Client: The target is a Roadblock/LAMTOR2 domain-containing protein from the Asgard group: MAVTLVARVQLTTMEPTVLYPIDGGDEQRIAMLAGIVQIVSTALERTDDAEKANMHFMKSERGVIGYSKKGSSVIICEGDSESETSDALKAVLDSKNGSSTDISKKIDKIIQQRGKEIGDLWK

The starting antibody Fv, numbered sequentially along each chain, is: VH: EVQLVESGGGLVQPGGSLRLSCAASGFNIDNYGIHWVRQAPGKGLEWVAAIILYSGRIYYADSVKGRFTISADTSKNTAYLQMNSLRAEDTAVYYCSRYSAQEGLSVWGQGTLVTVSS VL: DIQMTQSPSSLSASVGDRVTITCRASQDIDNNLAWYQQKPGKAPKLLIYSFDVLKSGVPSRFSGSRSGTDFTLTISSLQPEDFATYYCQQSDDVPYTFGQGTKVEIK

Computed backbone of the complex, before any changes:
Amino acid sequence: MAVTLVARVQLTTMEPTVLYPIDGGDEQRIAMLAGIVQIVSTALERTDDAEKANMHFMKSERGVIGYSKKGSSVIICEGDSESETSDALKAVLDSKNGSSTDISKKIDKIIQQRGKEIGDLWK
Amino acid sequence: EVQLVESGGGLVQPGGSLRLSCAASGFNIDNYGIHWVRQAPGKGLEWVAAIILYSGRIYYADSVKGRFTISADTSKNTAYLQMNSLRAEDTAVYYCSRYSAQEGLSVWGQGTLVTVSS
Amino acid sequence: DIQMTQSPSSLSASVGDRVTITCRASQDIDNNLAWYQQKPGKAPKLLIYSFDVLKSGVPSRFSGSRSGTDFTLTISSLQPEDFATYYCQQSDDVPYTFGQGTKVEIK
Repeated sequence: MAVTLVARVQLTTMEPTVLYPIDGGDEQRIAMLAGIVQIVSTALERTDDAEKANMHFMKSERGVIGYSKKGSSVIICEGDSESETSDALKAVLDSKNGSSTDISKKIDKIIQQRGKEIGDLWK
Repeated sequence: EVQLVESGGGLVQPGGSLRLSCAASGFNIDNYGIHWVRQAPGKGLEWVAAIILYSGRIYYADSVKGRFTISADTSKNTAYLQMNSLRAEDTAVYYCSRYSAQEGLSVWGQGTLVTVSS
Repeated sequence: DIQMTQSPSSLSASVGDRVTITCRASQDIDNNLAWYQQKPGKAPKLLIYSFDVLKSGVPSRFSGSRSGTDFTLTISSLQPEDFATYYCQQSDDVPYTFGQGTKVEIK
């Protein structure tokens, strides 16, 4: 599984909103996100303000967590690799109007491309 | 089944106190935000307070700061709103709601009425 | 505090009508807007979150859109069960303010 989660977290409250998958939420995913939010919050407190908008990455149990500050929010995603996670972050950061439909289409394309690449390697 | 049930409303004189409970079932409140929203008779919705249990953050509307205290007892899966120094303008139906990262404020209780009157 | 200016305050419509309700935020709130439906004596019911995502089980006649700080709820073909009061709410910053509400009544 490539990109497994994309969320926006409001920095004042640290309450997240899942951007991807739109219809895939379950209790286990929600609990994992709560933990990820705490970890990212701590990391941002230790990060110089000038660097918060850069992309940052850390290992997770399932892959790579990436995050970047955008305005009053931080964008978080989790994927299999830094490259894939970086692409997902860019999709959100470049999104016009923040439309969840547009973001979801871009994330689906990233996952589709990754699956094609992995399938080619196993030939 | 995911549910929230409010209790503790009633009639109280100005300056009095009440404690509201928001009992959760079907999910663990530790992973969510619990919000209180009130509605005065014939009026619109007003956000009151929130406790975000996984981050430990607590927030209040200016209209209730210093008078209301939100808390939770995770062993009872219940959130509370302690309301002190009550005023007539606090008269409302008080709802609790669960904030989910997937769907926002998608789970609501049926509300409990608080009437502040002489 | 972020002010949410909702319009109209009420409207009358017939079954089958296209209805639009607008909400203007006093500052940029990104996509942090939700729409709720409330019937008398009932708790609010979430319809749309993140300005354009339908909550599971909400009929597809409901849609949300955005132009800058102006947000719109559209009901494409009003049904008898849609007569209610509708609220917008922003979740960009605390306090999570609501619009004043729009009552949709049967004509």

Consultant: All structures and mutation effects here are computed predictions, not measurements.

Client: Light Asn31 in CDR-L1 hydrogen-bonds to target Arg8 and the Gly98 backbone. How would N31D change predicted engagement?

Consultant: It weakens it. Asp31 forms a salt bridge with Arg8 but loses the Gly98 bond. The likely reason is that an amide can donate a hydrogen bond to a backbone carbonyl, while a carboxylate cannot.

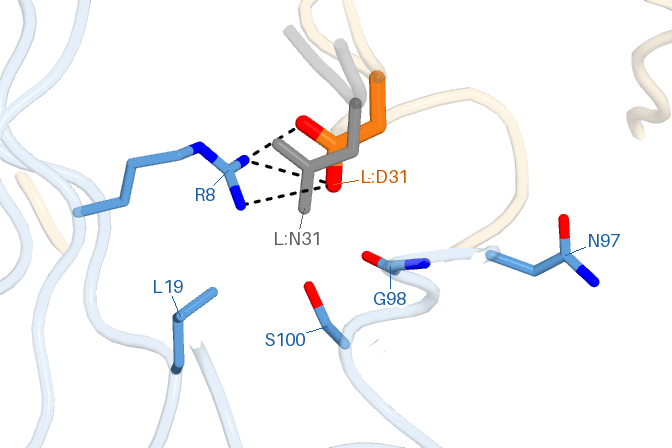
Light N31D near target Arg8 and Gly98, with the old side chain gray, the new one orange and target residues blue. In every panel, a dashed line is a polar contact in that particular model; the text goes by what most predictions agree on, which may be fewer bonds.

Client: Light Asp52 in CDR-L2 hydrogen-bonds to target Ser99. Can the D52L design out-bind the parent sequence?

Consultant: No, it is predicted to fall far short. Leucine rests against Ser99 but cannot hydrogen-bond to it, probably a poor trade beside a polar loop.

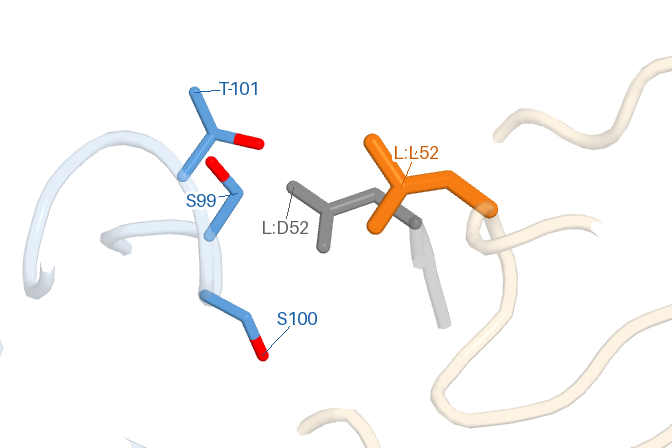
Light D52L with target Ser99, Ser100 and Thr101.

Client: Light Asp30 in CDR-L1 only grazes target Arg8 and Gly98. Does D30W impair binding?

Consultant: No, predicted binding improves, and this design becomes the parent sequence. Trp30 lies against target Arg8, Leu19, Lys70, Ile75, Val92 and Gly98, and hydrogen-bonds to the Ser95 backbone. The indole seems to fill a partly hydrophobic site that aspartate leaves vacant.

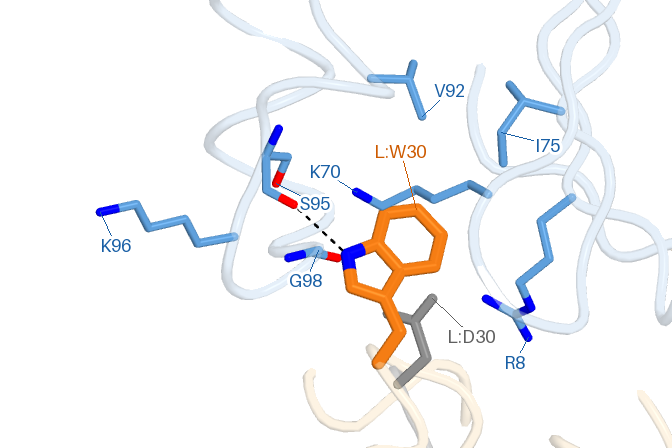
Light D30W among target Arg8, Lys70, Ile75, Val92 and Ser95.

Client: Light Phe51 in CDR-L2 sits against target Asn97, Gly98 and Ser99. Does F51S make a weaker binder?

Consultant: Yes, weaker in the prediction. Serine makes no lasting contact, and light Trp30 loses its bond to target Ser95. The phenyl ring probably covers this loop in a way a small side chain cannot.

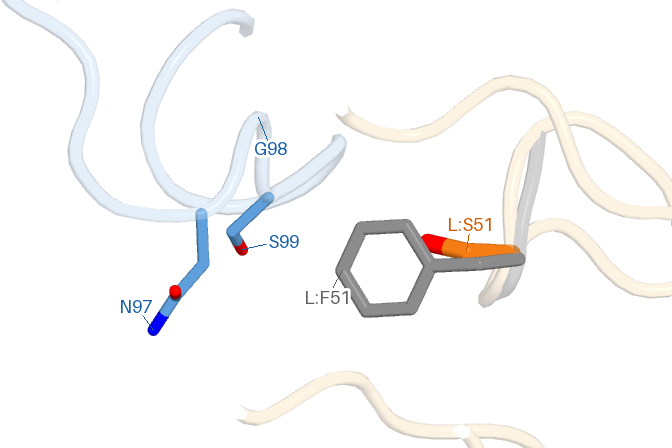
Light F51S beside target Asn97, Gly98 and Ser99.

Client: Light Asp92 in CDR-L3 bonds through its backbone to target Gln10 and Ser72, and through its side chain to Ser72. Will D92N let the binder engage more strongly?

Consultant: Yes, more strongly by prediction, so D92N joins the parent sequence. Asn92 keeps only the Gln10 bond, while light Val53 gains contact with target Ile22. These contacts do not clearly explain the gain.

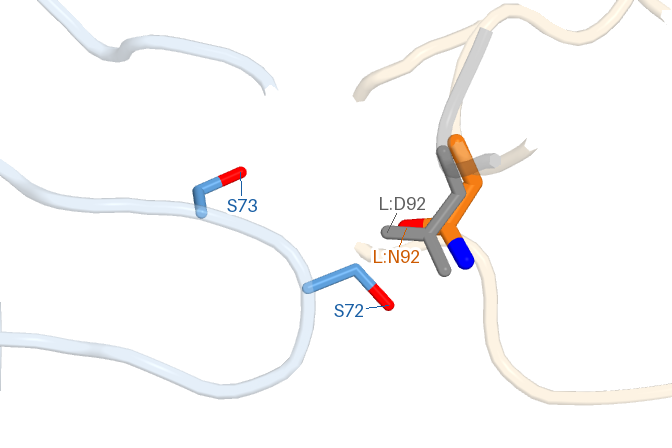
Light D92N with target Ser72 and Ser73.

Client: Heavy Tyr59 in CDR-H2 leans on target Thr12 and Thr13 and hydrogen-bonds to the Thr12 backbone. Is the Y59N design better, worse or equivalent?

Consultant: It is a better predicted binder, and the mutation is carried forward. Asn59 hardly reaches either threonine, but heavy Ser55 and Arg57 gain bonds to the backbone of target Thr13 and Leu11, respectively. Removing the ring may let these neighbors settle against the loop.

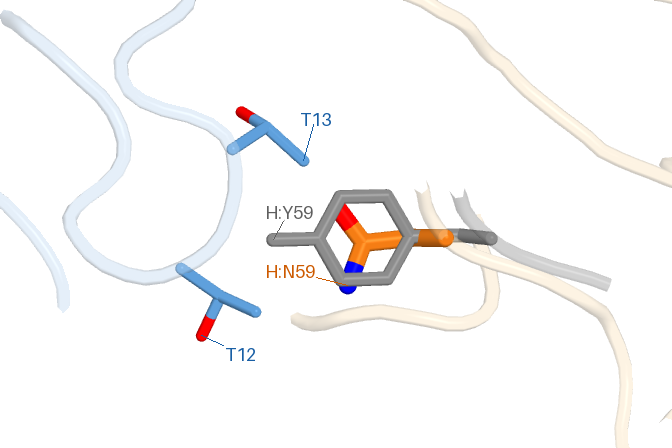
Heavy Y59N beside target Thr12 and Thr13.

Client: Light Trp30 now fills the site around target Leu19, Ile75 and Val92, bonding to the backbone of Ser95 and Lys96. What would W30Y do to engagement?

Consultant: Modelled engagement weakens, so tryptophan stays. Tyrosine touches only Arg8 and Gly98, without the backbone bonds. Aromatic character alone appears insufficient without the indole's breadth and NH.

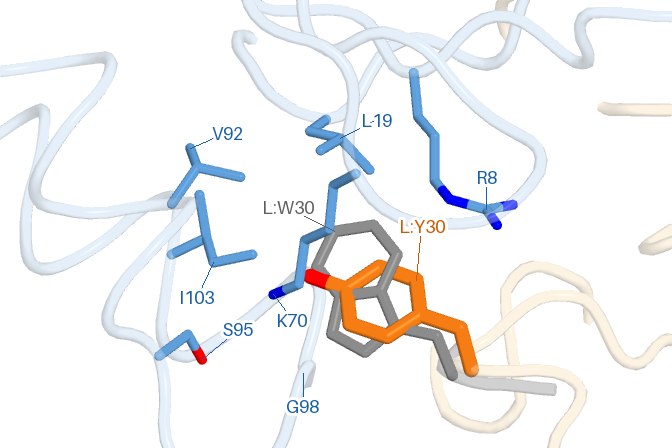
Light W30Y with target Arg8, Leu19, Val92, Ser95 and Gly98.

Client: Heavy Tyr99 in CDR-H3 contacts target Glu15 and hydrogen-bonds to Thr17. Can Y99R beat the parent sequence?

Consultant: No, its predicted binding falls short. Arginine keeps both contacts and adds a bond to the target Pro16 backbone, but forms no salt bridge with Glu15. Heavy Gln102 loses bonds to target Ile22 and Arg29, so the cost may lie in disturbing the rest of CDR-H3.

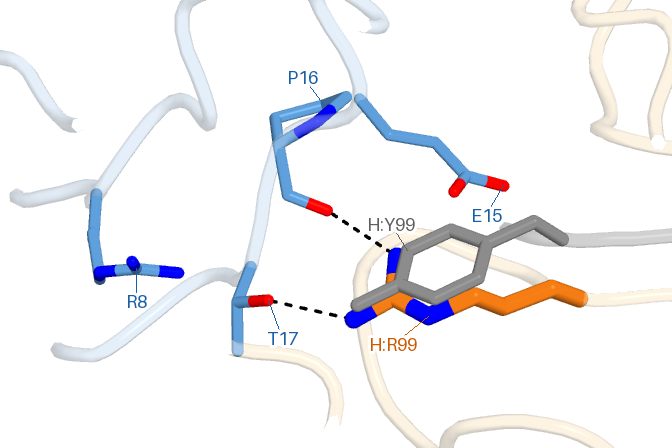
Heavy Y99R near target Glu15, Pro16 and Thr17.

Client: Heavy Arg57 in CDR-H2 hydrogen-bonds to the backbone of target Leu11 and Thr12 and lies along Thr13 and Met14. Is R57W expected to impair binding?

Consultant: Yes, severely. Tryptophan still touches Thr13 and Met14 but makes neither backbone bond. A rigid ring probably cannot replace arginine's long reach and hydrogen-bond donors.

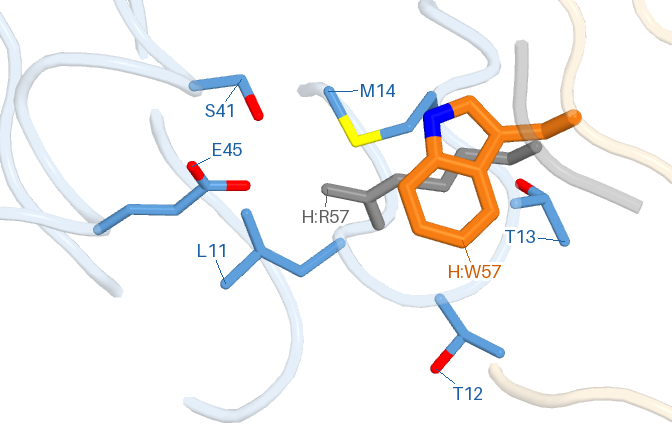
Heavy R57W along target Leu11 to Met14.

Client: Does R57F, replacing that same backbone-bonding heavy Arg57, give a weaker binder?

Consultant: Yes, predicted binding is weaker, though the drop is smaller than with tryptophan. Phenylalanine rests on target Thr12, Thr13 and Met14, again without the bonds. Both designs suggest that packing alone does not satisfy this loop.

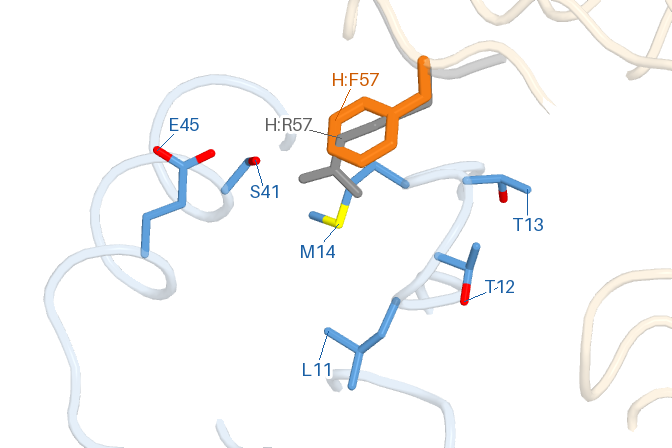
Heavy R57F along target Leu11 to Met14.

Client: Light Asp52 now hydrogen-bonds to target Ser99 and to both the side chain and backbone of Ser100. Will D52H make engagement stronger?

Consultant: No, it is predicted to be much weaker. Histidine leaves the serines and merely brushes target Ile22, while light Trp30 and Asn31 also lose bonds. Together with the leucine design, this points to a need for a compact hydrogen-bond acceptor.

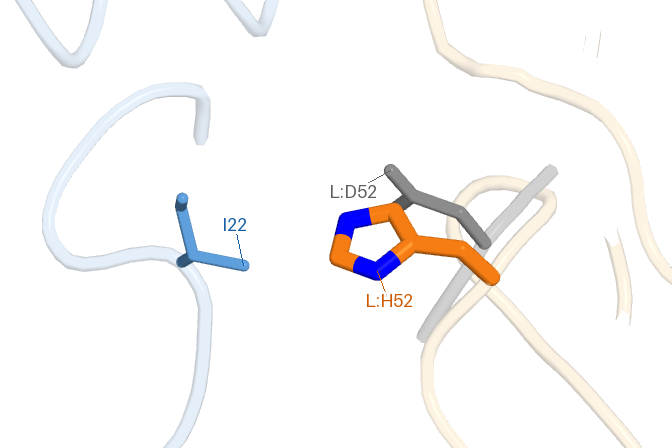
Light D52H near target Ile22, with the old binder laid onto the new pose.

Client: Light Asn31 still bonds to target Arg8 and the Gly98 backbone. How does N31Y rate: better, worse or equivalent?

Consultant: It is a far worse binder in the prediction. Tyrosine gives up both bonds to lie against target Ser99, Ser100 and Ile103, and even distant heavy Tyr32 loses target Glu27 and Ile30. The bulk likely shifts the whole antibody, and neither substitution reproduces the amide's bridge.

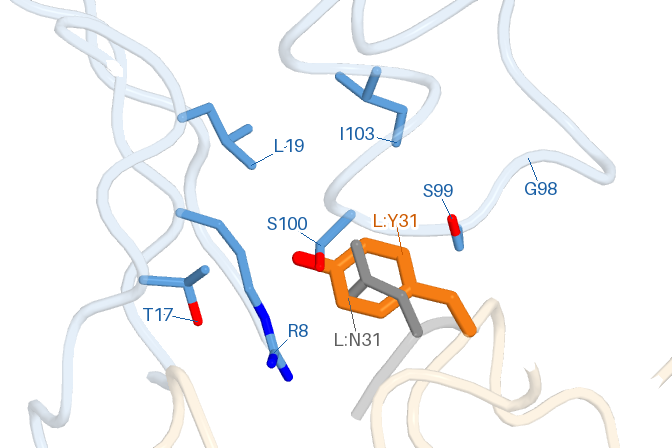
Light N31Y with target Arg8, Gly98, Ser99, Ser100 and Ile103.

Client: Light Ser50 in CDR-L2 hydrogen-bonds to target Arg8. How would S50Y affect engagement?

Consultant: Computed engagement weakens greatly. Tyrosine reaches target Thr17 and Val18 and bonds to the Val18 backbone, but the Arg8 bond goes, as does heavy Gln102's bond to target Arg29. The ring probably crowds a spot suited to a small residue.

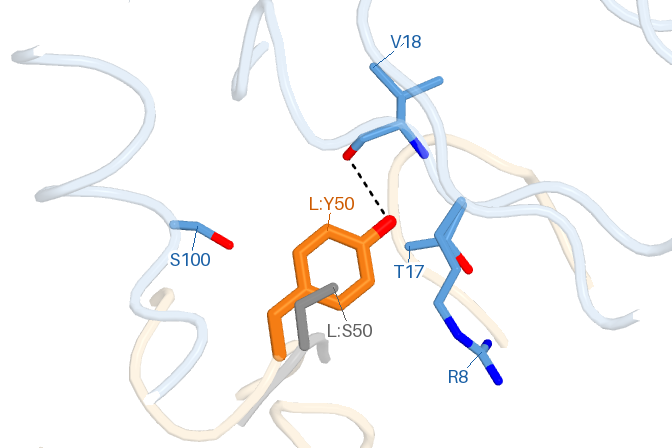
Light S50Y near target Arg8, Thr17 and Val18.

Client: Light Tyr96 in CDR-L3 hydrogen-bonds to target Thr13. Can the Y96A design out-bind the parent sequence?

Consultant: No, it is predicted to bind less well. Alanine keeps no stable contact, presumably because it lacks both the length and the hydroxyl to reach Thr13.

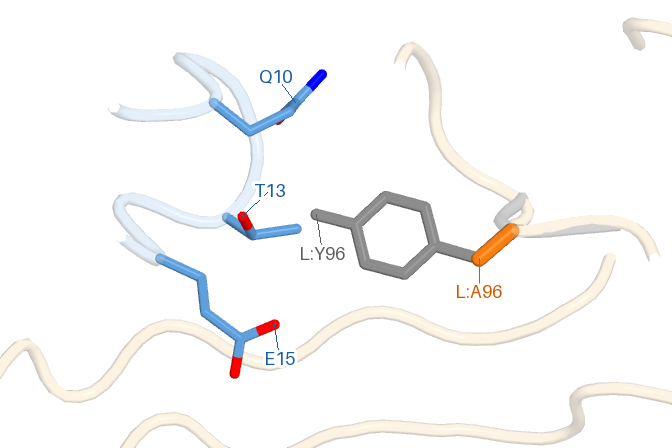
Light Y96A with target Gln10, Thr13 and Glu15.

Client: Back at light Ser50, with its bond to target Arg8, does S50D impair binding?

Consultant: Yes, predicted binding suffers. Aspartate bonds to target Ser100 instead of pairing with Arg8, and light Asp52 loses its bond to the Ser100 backbone. The neighboring carboxylates may compete, and as with tyrosine, a new contact does not seem to repay the lost one.

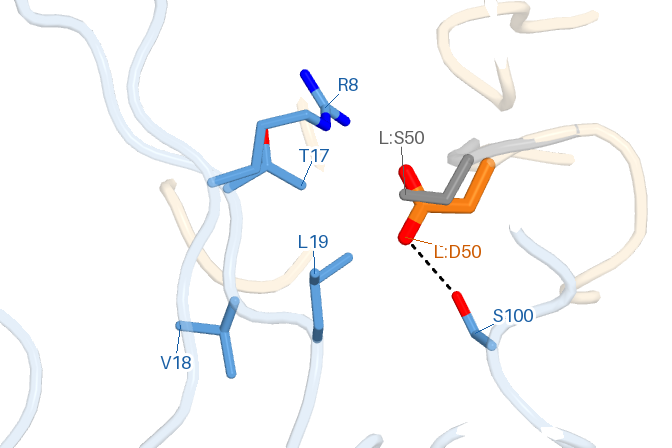
Light S50D with target Arg8 and Ser100.

Client: Which design is best overall?

Consultant: The one combining light D30W, light D92N and heavy Y59N. It is predicted to bind far better than the start, with a confidently modelled interface: VH: EVQLVESGGGLVQPGGSLRLSCAASGFNIDNYGIHWVRQAPGKGLEWVAAIILYSGRINYADSVKGRFTISADTSKNTAYLQMNSLRAEDTAVYYCSRYSAQEGLSVWGQGTLVTVSS VL: DIQMTQSPSSLSASVGDRVTITCRASQDIWNNLAWYQQKPGKAPKLLIYSFDVLKSGVPSRFSGSRSGTDFTLTISSLQPEDFATYYCQQSNDVPYTFGQGTKVEIK

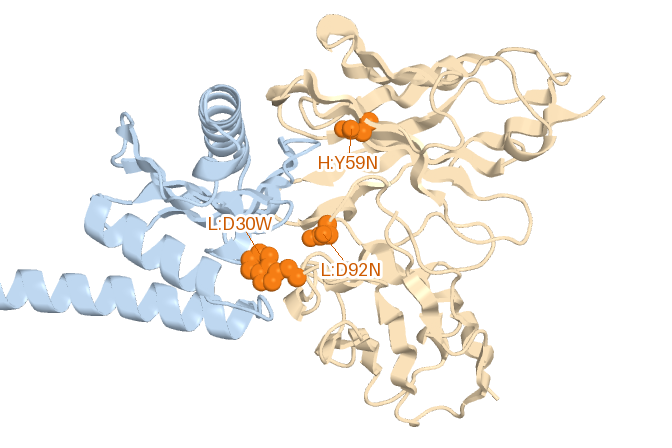
The final complex, with the target pale blue, the binder pale orange and side chains that differ from the start as orange spheres.

Client: What does this target want from a binder?

Consultant: The predictions favor tryptophan at light 30, filling the site around target Leu19, Ile75 and Val92. Nearby they favor compact polar residues, light Asn31 and Ser50 for target Arg8 and light Asp52 for target Ser99 and Ser100, with light Phe51 covering that loop.

Along target Leu11 to Thr17, they favor heavy Arg57 for backbone bonds and tyrosines at heavy 99 and light 96. Asparagine is preferred to tyrosine at heavy 59 and to aspartate at light 92. Heavy Tyr32, Tyr54 and Gln102 also contact the target but remain untested.

They disfavor trading hydrogen bonds for bulk at light 31, 50 and 52 or heavy 57, trimming the rings at light 30, 51 and 96, and adding charge at light 31, light 50 or heavy 99 merely because an opposite charge lies nearby.